# Mutational analysis of an antibody Fv designed against a DUF3263 protein

The target is the DUF3263 domain-containing protein of *Branchiibius hedensis*.

Target sequence: MSETRSNAESRPSMADLLAFERAWLGRRRDGAYDAAVRQEFGVTTVRHLQRVNALLDDPEAMALDPVTCRVLRSRRAAGMRQRG

Starting Fv, with heavy (HC) and light (LC) chains each numbered sequentially: VH: EVQLQESGPSLVKPSQTLSLTCSVTGDYDIDGSYSWIRKFPGNKLEYMGYIAYDGYAYYHPSLKSRISITRDTSKNQYYLQLNSVTTEDTATYYCASSSGSVWGAGTTVTVSS VL: DIVLTQSPATLSVTPGDSVSLSCRASQSIGLNLHWYQQKSHESPRLLIKYADVLMSGIPSRFSGSGSGTDFTLSINSVETEDFGMYFCQQSYEQPYTFGGGTKLEIK

Structure prediction before any mutation:
Amino acid sequence: MSETRSNAESRPSMADLLAFERAWLGRRRDGAYDAAVRQEFGVTTVRHLQRVNALLDDPEAMALDPVTCRVLRSRRAAGMRQRG
Amino acid sequence: EVQLQESGPSLVKPSQTLSLTCSVTGDYDIDGSYSWIRKFPGNKLEYMGYIAYDGYAYYHPSLKSRISITRDTSKNQYYLQLNSVTTEDTATYYCASSSGSVWGAGTTVTVSS
Amino acid sequence: DIVLTQSPATLSVTPGDSVSLSCRASQSIGLNLHWYQQKSHESPRLLIKYADVLMSGIPSRFSGSGSGTDFTLSINSVETEDFGMYFCQQSYEQPYTFGGGTKLEIK
Repeated sequence: MSETRSNAESRPSMADLLAFERAWLGRRRDGAYDAAVRQEFGVTTVRHLQRVNALLDDPEAMALDPVTCRVLRSRRAAGMRQRG
Repeated sequence: EVQLQESGPSLVKPSQTLSLTCSVTGDYDIDGSYSWIRKFPGNKLEYMGYIAYDGYAYYHPSLKSRISITRDTSKNQYYLQLNSVTTEDTATYYCASSSGSVWGAGTTVTVSS
Repeated sequence: DIVLTQSPATLSVTPGDSVSLSCRASQSIGLNLHWYQQKSHESPRLLIKYADVLMSGIPSRFSGSGSGTDFTLSINSVETEDFGMYFCQQSYEQPYTFGGGTKLEIK
């Protein structure tokens, strides 16, 4: 029933998620990352990463920010045995 | 759509507690975090703190001893309390989604004898 | 705390002019810089997130650039509705801070 979450008041768009992740590419994902996710998106890091992983499977994400997508995809693959 | 509206007193005496309410209305669930920001005379903005979906609250260090941010999920309301106010707390107070995409109209609070 | 210095404090222009507003951070903040507009008697409106991402519904005459310590908000062909205050805000580390603002006014 819900249509466009990407422009919704409660859910970040693909562009928002990619812009956030781009800003973190050069930073260690530690407790500061968890705090930033909570403050910026209001969700747990687990939930946030589910959103990020889902967008990495969407070809539109690659069109929006190919460099960020390639880095994030590489990190997901290095996480090993399972692919989402 | 989502709308935020601040409410509370416009005049508070020094040493009292300033209490403000942010009401969230419209077609929006409470999944997210909400911030309180104030604008002093002279156009200086200060990020006061936020409350997340799980009730965790962050406070600006300079306010930490006197600020409280809480929520009532059943009413979809968010609250700011600022204790022991002085004239330096005179400002326009805003609530906003922490993404910055939705802001309330703001409420001006004067602290004066 | 990270200090954001905006310049100029006031910028007087005629509609149709193109302008650039500066925000400089006291330390590198990567891309964690956001721009708001606030017109008289209104709430702040988010224009740009993460240095250069234009928000939905914001006219394309607005754009952002920069990284690290130096950031710019550009407005091509200023319209009468654009006059007001412009603030930058960093989200690199808490406490989040705002710049002092640039007032864009009619000449």

All structures and outcomes here are computed predictions, untested by experiment.

## The LC loops

The first variant carries LC Ala51Val in CDR-L2, where alanine makes no stable target contact. It gives a predicted gain in affinity and becomes the incumbent. Valine makes no stable contact either, but neighbouring LC Tyr50 gains a hydrogen bond to target Glu40. The branched side chain may act indirectly by adjusting the loop.

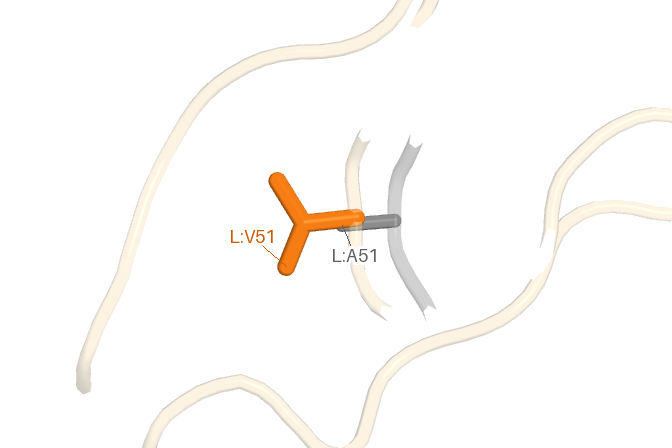
LC Ala51Val, with the old side chain gray and the new one orange; target residues, blue in close-ups, are too distant to appear here. Only one of the repeated predictions is pictured each time, with dashes for its possible hydrogen bonds; the text counts only contacts that most of the models share.

LC Tyr96Thr shortens a CDR-L3 residue that lies against target Gln39 and hydrogen-bonds to it. The predicted consequence is preserved binding, and the incumbent stays. Threonine only grazes Gln39, which suggests that the ring's contacts are dispensable.

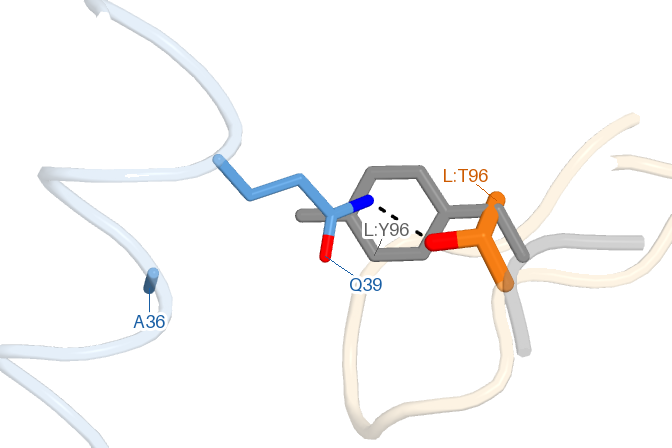
LC Tyr96Thr with target Ala36 and Gln39.

LC Asn32Pro alters a CDR-L1 residue in light contact with target Ala23 and Arg27. With this mutation, modelled binding weakens, so asparagine is kept. Proline brushes only Ala23, and LC Gln94 and LC Tyr96 both lose hydrogen bonds to target Gln39. Its constrained backbone may disturb the adjacent CDR-L3.

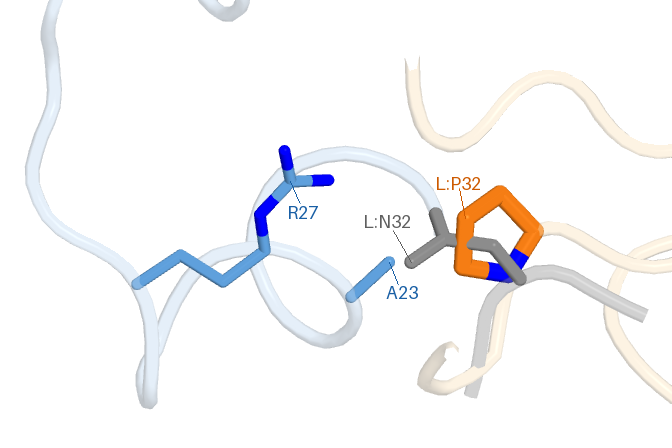
LC Asn32Pro with target Ala23 and Arg27.

## The HC loops

HC Asp29Glu lengthens a CDR-H1 residue that rests on target Ser10 and bonds to it through the backbone. Predicted affinity is essentially unchanged, and the mutation is set aside. Glutamate skims target Ser10 and Arg11. HC Ser98 gains a hydrogen bond to the backbone of target Glu40 while LC Tyr50 loses its bond to that residue, possibly an even exchange.

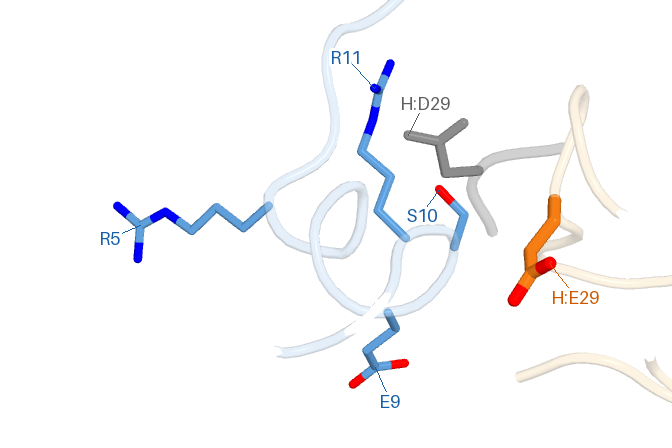
HC Asp29Glu with target Arg5, Glu9, Ser10 and Arg11.

HC Ser97Tyr places a ring in CDR-H3, where serine has no persistent target contact. The variant yields a computed affinity gain and becomes the incumbent. Tyrosine also lacks a persistent contact, but the binding pose shifts. HC Ser98 and the backbone of HC Tyr53 gain hydrogen bonds to the backbones of target Glu40 and Gly42, respectively, and LC Lys49 moves its salt bridge from target Glu40 to Asp16. Hydrogen bonds from HC Tyr47 to target Gln39 and from LC Tyr50 to target Glu40 are lost. The benefit probably comes from this reseating of the Fv.

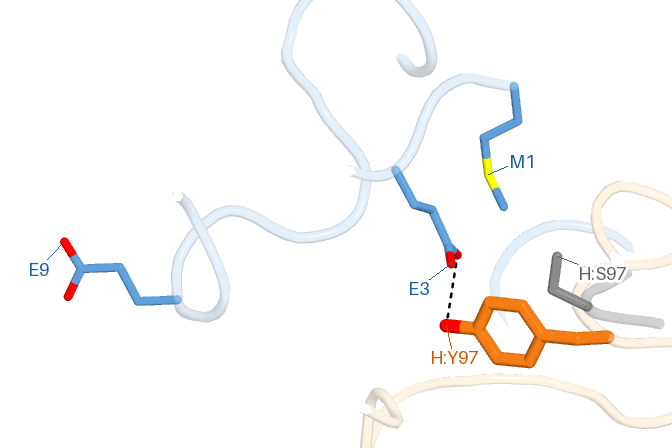
HC Ser97Tyr with target Met1, Glu3 and Glu9.

HC Tyr28Ser removes a CDR-H1 ring that has no steady partner on the target. The expected consequence is preserved binding, and tyrosine stays. Serine finds no partner either, consistent with a position that contributes little to the interface.

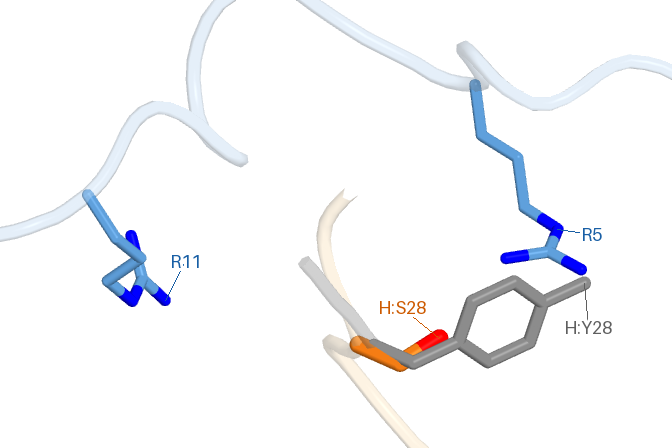
HC Tyr28Ser with target Arg5 and Arg11.

HC Tyr56Arg replaces a CDR-H2 ring lying against target Arg38. With arginine, predicted binding holds steady, and the incumbent is retained. The new side chain still rests on Arg38, although it brings two positive charges together. The retained packing may make that repulsion tolerable.

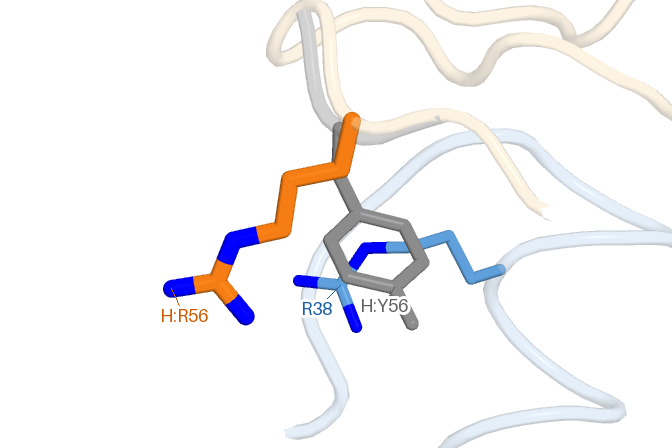
HC Tyr56Arg with target Arg38.

HC Tyr53Ser shrinks a CDR-H2 residue joined to target Gly42 by a backbone-to-backbone hydrogen bond. Predicted affinity after the mutation is improved, making this variant the incumbent. Serine keeps that bond and adds another from its hydroxyl to the Gly42 backbone. HC Tyr50 gains a bond to the backbone of target Ala35, while HC Asp31 loses its contact with target Val43 and its salt bridge to Arg51. A short polar side chain seems well suited to the accessible backbone just past the target helix.

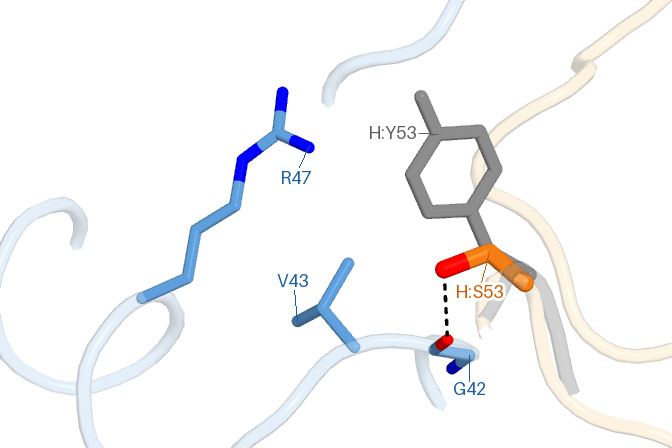
HC Tyr53Ser with target Gly42, Val43 and Arg47.

HC Asp27Lys reverses a CDR-H1 charge that has no lasting target contact. The variant is at parity in predicted affinity and is not adopted. Lysine reaches target Arg5 and Glu9, but this N-terminal stretch may be too mobile to offer much stabilization.

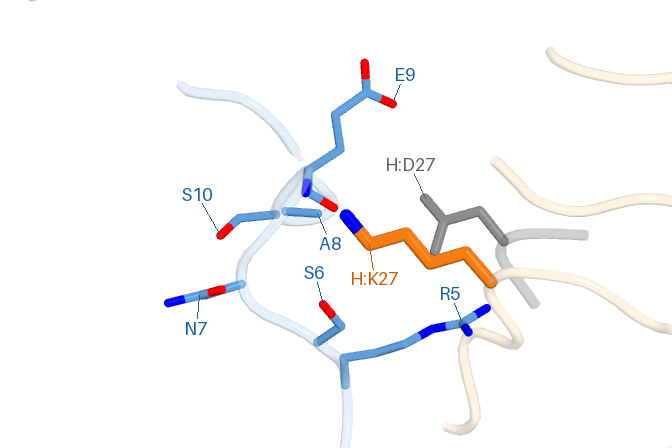
HC Asp27Lys with target residues Arg5 through Ser10.

HC Asp27Arg replaces the same unengaged aspartate. The modelled consequence is again preserved binding, so aspartate remains. Arginine lies against target Glu9, HC Asp31 regains its salt bridge to target Arg51, and HC Ser99 loses its packing against target Gln39. Neither basic residue appears to profit from reaching the target's N-terminal region.

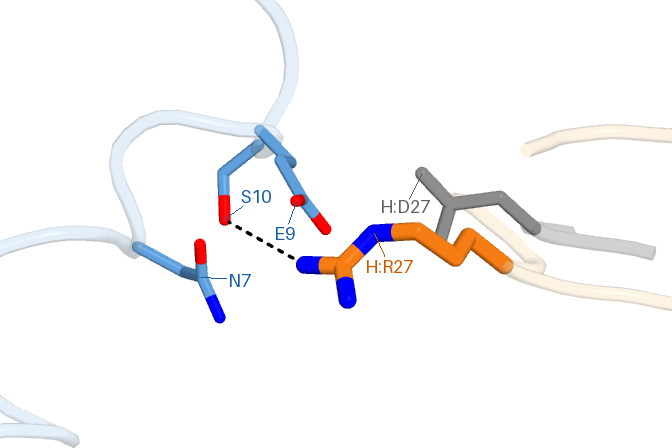
HC Asp27Arg with target Asn7, Glu9 and Ser10.

## Both chains along the target helices and adjoining loops

LC Tyr92Glu changes a CDR-L3 residue that leans on target Arg27 and bonds to it through the backbone. With glutamate, computed binding holds steady, and the incumbent stands. A salt bridge to Arg27 forms, and gains elsewhere include the pairing of HC Asp31 with target Arg51. However, HC Tyr50, Ala52 and Ser99 lose contacts with target Ala35, Arg38 and Gln39, respectively, which may cancel the benefit.

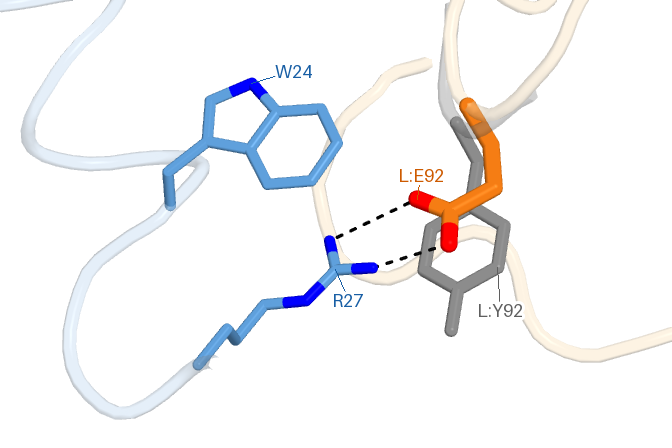
LC Tyr92Glu with target Trp24 and Arg27.

HC Ser53Leu replaces the serine that holds target Gly42 through both backbone and hydroxyl. Predicted affinity after the change is reduced, and serine is kept. Leucine retains only the backbone bond. HC Asp31 recovers its contacts with target Val43 and Arg51, and HC Tyr47 its bond to target Gln39, apparently without compensating. Serine thus outperforms both bulky residues examined here, plausibly because only its hydroxyl is placed to bond with Gly42.

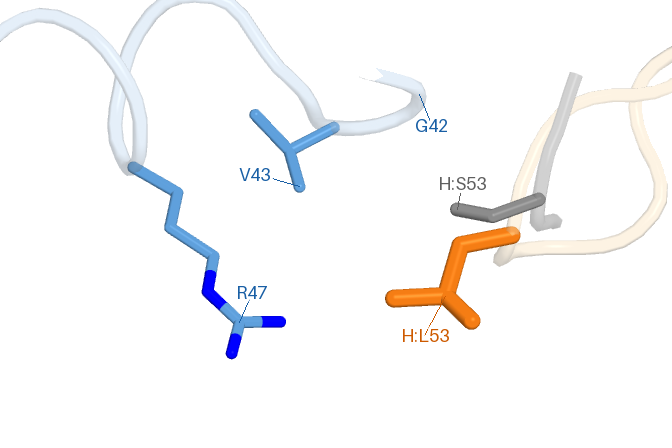
HC Ser53Leu with target Gly42, Val43 and Arg47.

HC Tyr50Leu removes a CDR-H2 side chain that covers target Arg38 and Gln39 and hydrogen-bonds to the backbone of Ala35. The variant shows a predicted affinity loss and is dropped. Leucine contacts only Gln39, and HC Ser33 and Ser99 no longer pack against that residue. Salt bridges return from HC Asp31 to target Arg51 and from LC Lys49 to target Glu40, but tyrosine's broad ring and hydroxyl seem to matter more.

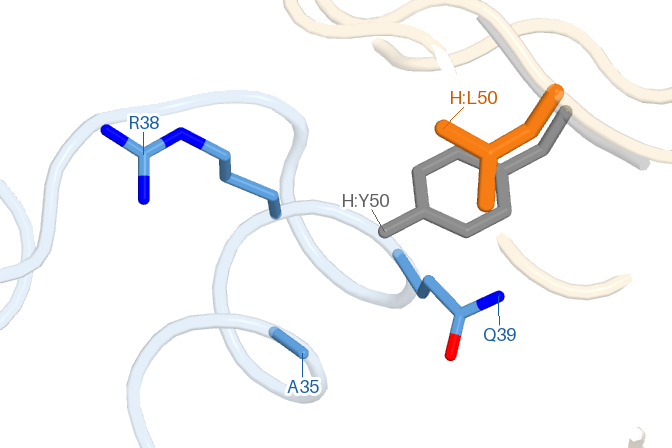
HC Tyr50Leu with target Ala35, Arg38 and Gln39.

LC Tyr50Glu puts a charge in CDR-L2, where tyrosine sits on target Ala19, Phe20 and Ala23 and bonds through its backbone to Arg22. The predicted consequence is greatly weakened binding, and the incumbent stays. The variant cannot be placed reliably on the target, so its contacts are unknown. A carboxylate is probably a poor substitute for a ring on this nonpolar patch, where it would have to shed bound water.

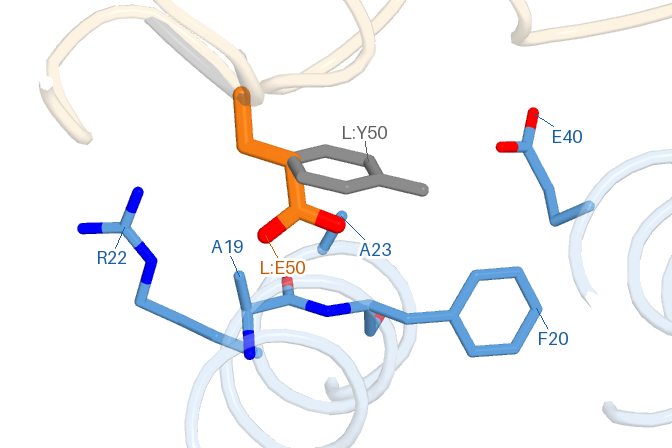
LC Tyr50Glu, overlaid on the incumbent's pose, with target Ala19, Phe20, Arg22, Ala23 and Glu40.

LC Tyr96Glu revisits a tyrosine that now rests on target Gln39 and hydrogen-bonds to Glu40. With glutamate, modelled binding holds steady, and tyrosine is retained. The new residue both touches and hydrogen-bonds to Gln39, as does HC Tyr47, while LC Lys49 pairs with target Glu40. These contacts may make up for the bond lost with tyrosine.

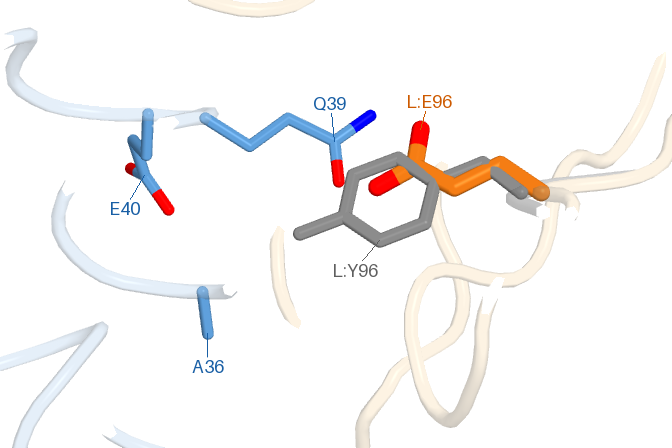
LC Tyr96Glu with target Ala36, Gln39 and Glu40.

LC Tyr96His exchanges the same partner of target Gln39 and Glu40 for a smaller ring. Computed affinity is about unchanged, leaving the incumbent in place. Histidine lies against Gln39 and hydrogen-bonds to it, while LC Tyr50 takes up contact with Glu40. Together with threonine and glutamate, this suggests that the position accepts varied polar side chains.

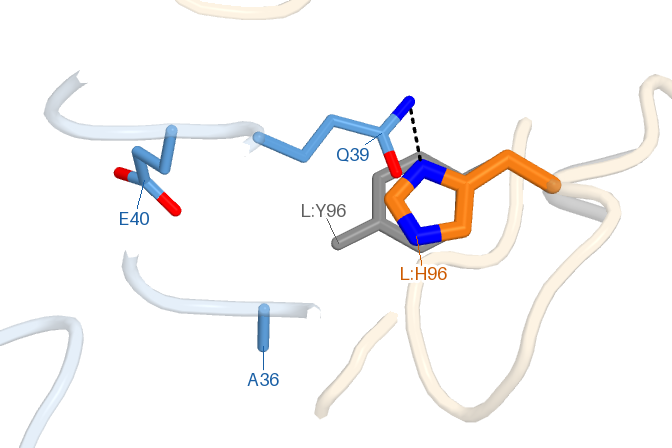
LC Tyr96His with target Ala36, Gln39 and Glu40.

HC Asp31Glu extends a CDR-H1 residue that forms a salt bridge with target Arg47. The variant gives parity in predicted affinity and is not carried forward. Glutamate keeps that bridge, adds one to target Arg51 and touches Val43. These added contacts do not explain the neutral outcome.

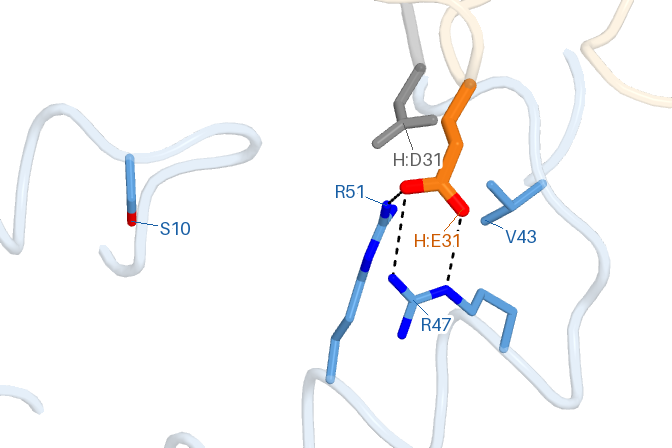
HC Asp31Glu with target Ser10, Val43, Arg47 and Arg51.

## The interface as a whole

The best design combines LC Ala51Val with HC Tyr53Ser/Ser97Tyr. It is predicted to bind far better than the starting Fv, and its interface is modelled with confidence.

Final sequences: VH: EVQLQESGPSLVKPSQTLSLTCSVTGDYDIDGSYSWIRKFPGNKLEYMGYIASDGYAYYHPSLKSRISITRDTSKNQYYLQLNSVTTEDTATYYCAYSSGSVWGAGTTVTVSS VL: DIVLTQSPATLSVTPGDSVSLSCRASQSIGLNLHWYQQKSHESPRLLIKYVDVLMSGIPSRFSGSGSGTDFTLSINSVETEDFGMYFCQQSYEQPYTFGGGTKLEIK

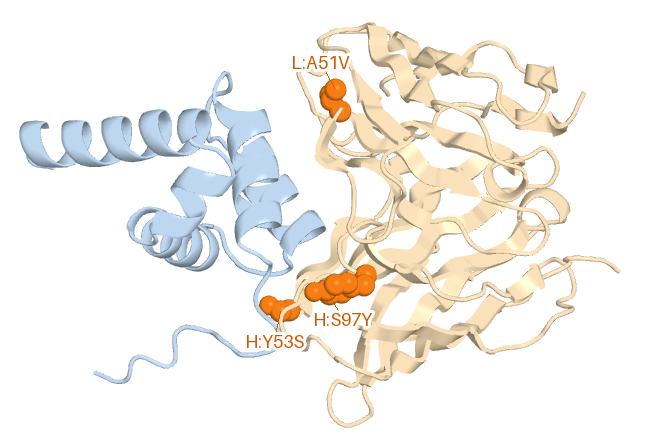
The final complex, with the target pale blue, the Fv pale orange and the side chains changed from the start as orange spheres.

The predictions favor a tyrosine on each of two target patches: LC Tyr50 on nonpolar Ala19, Phe20 and Ala23, and HC Tyr50 on Ala35, Arg38 and Gln39. They also favor a small hydrogen-bonding residue at HC position 53, facing the backbone of target Gly42. LC Val51 and HC Tyr97 are preferred despite having no steady target contact, probably because they position other residues.

Around these sites, the modelled interface pairs HC Asp31, HC Asp54, LC Asp52 and LC Lys49 with target Arg47, Arg38, Arg22 and Asp16, respectively. Additional salt bridges and contacts with the target's N-terminal region bring no evident predicted gain. HC positions 27, 28, 29, 31 and 56 and LC positions 92 and 96 tolerate the substitutions examined. The predictions disfavor leucine at HC position 50, bulk at HC position 53, proline at LC position 32 and, most strongly, an acidic side chain in place of LC Tyr50.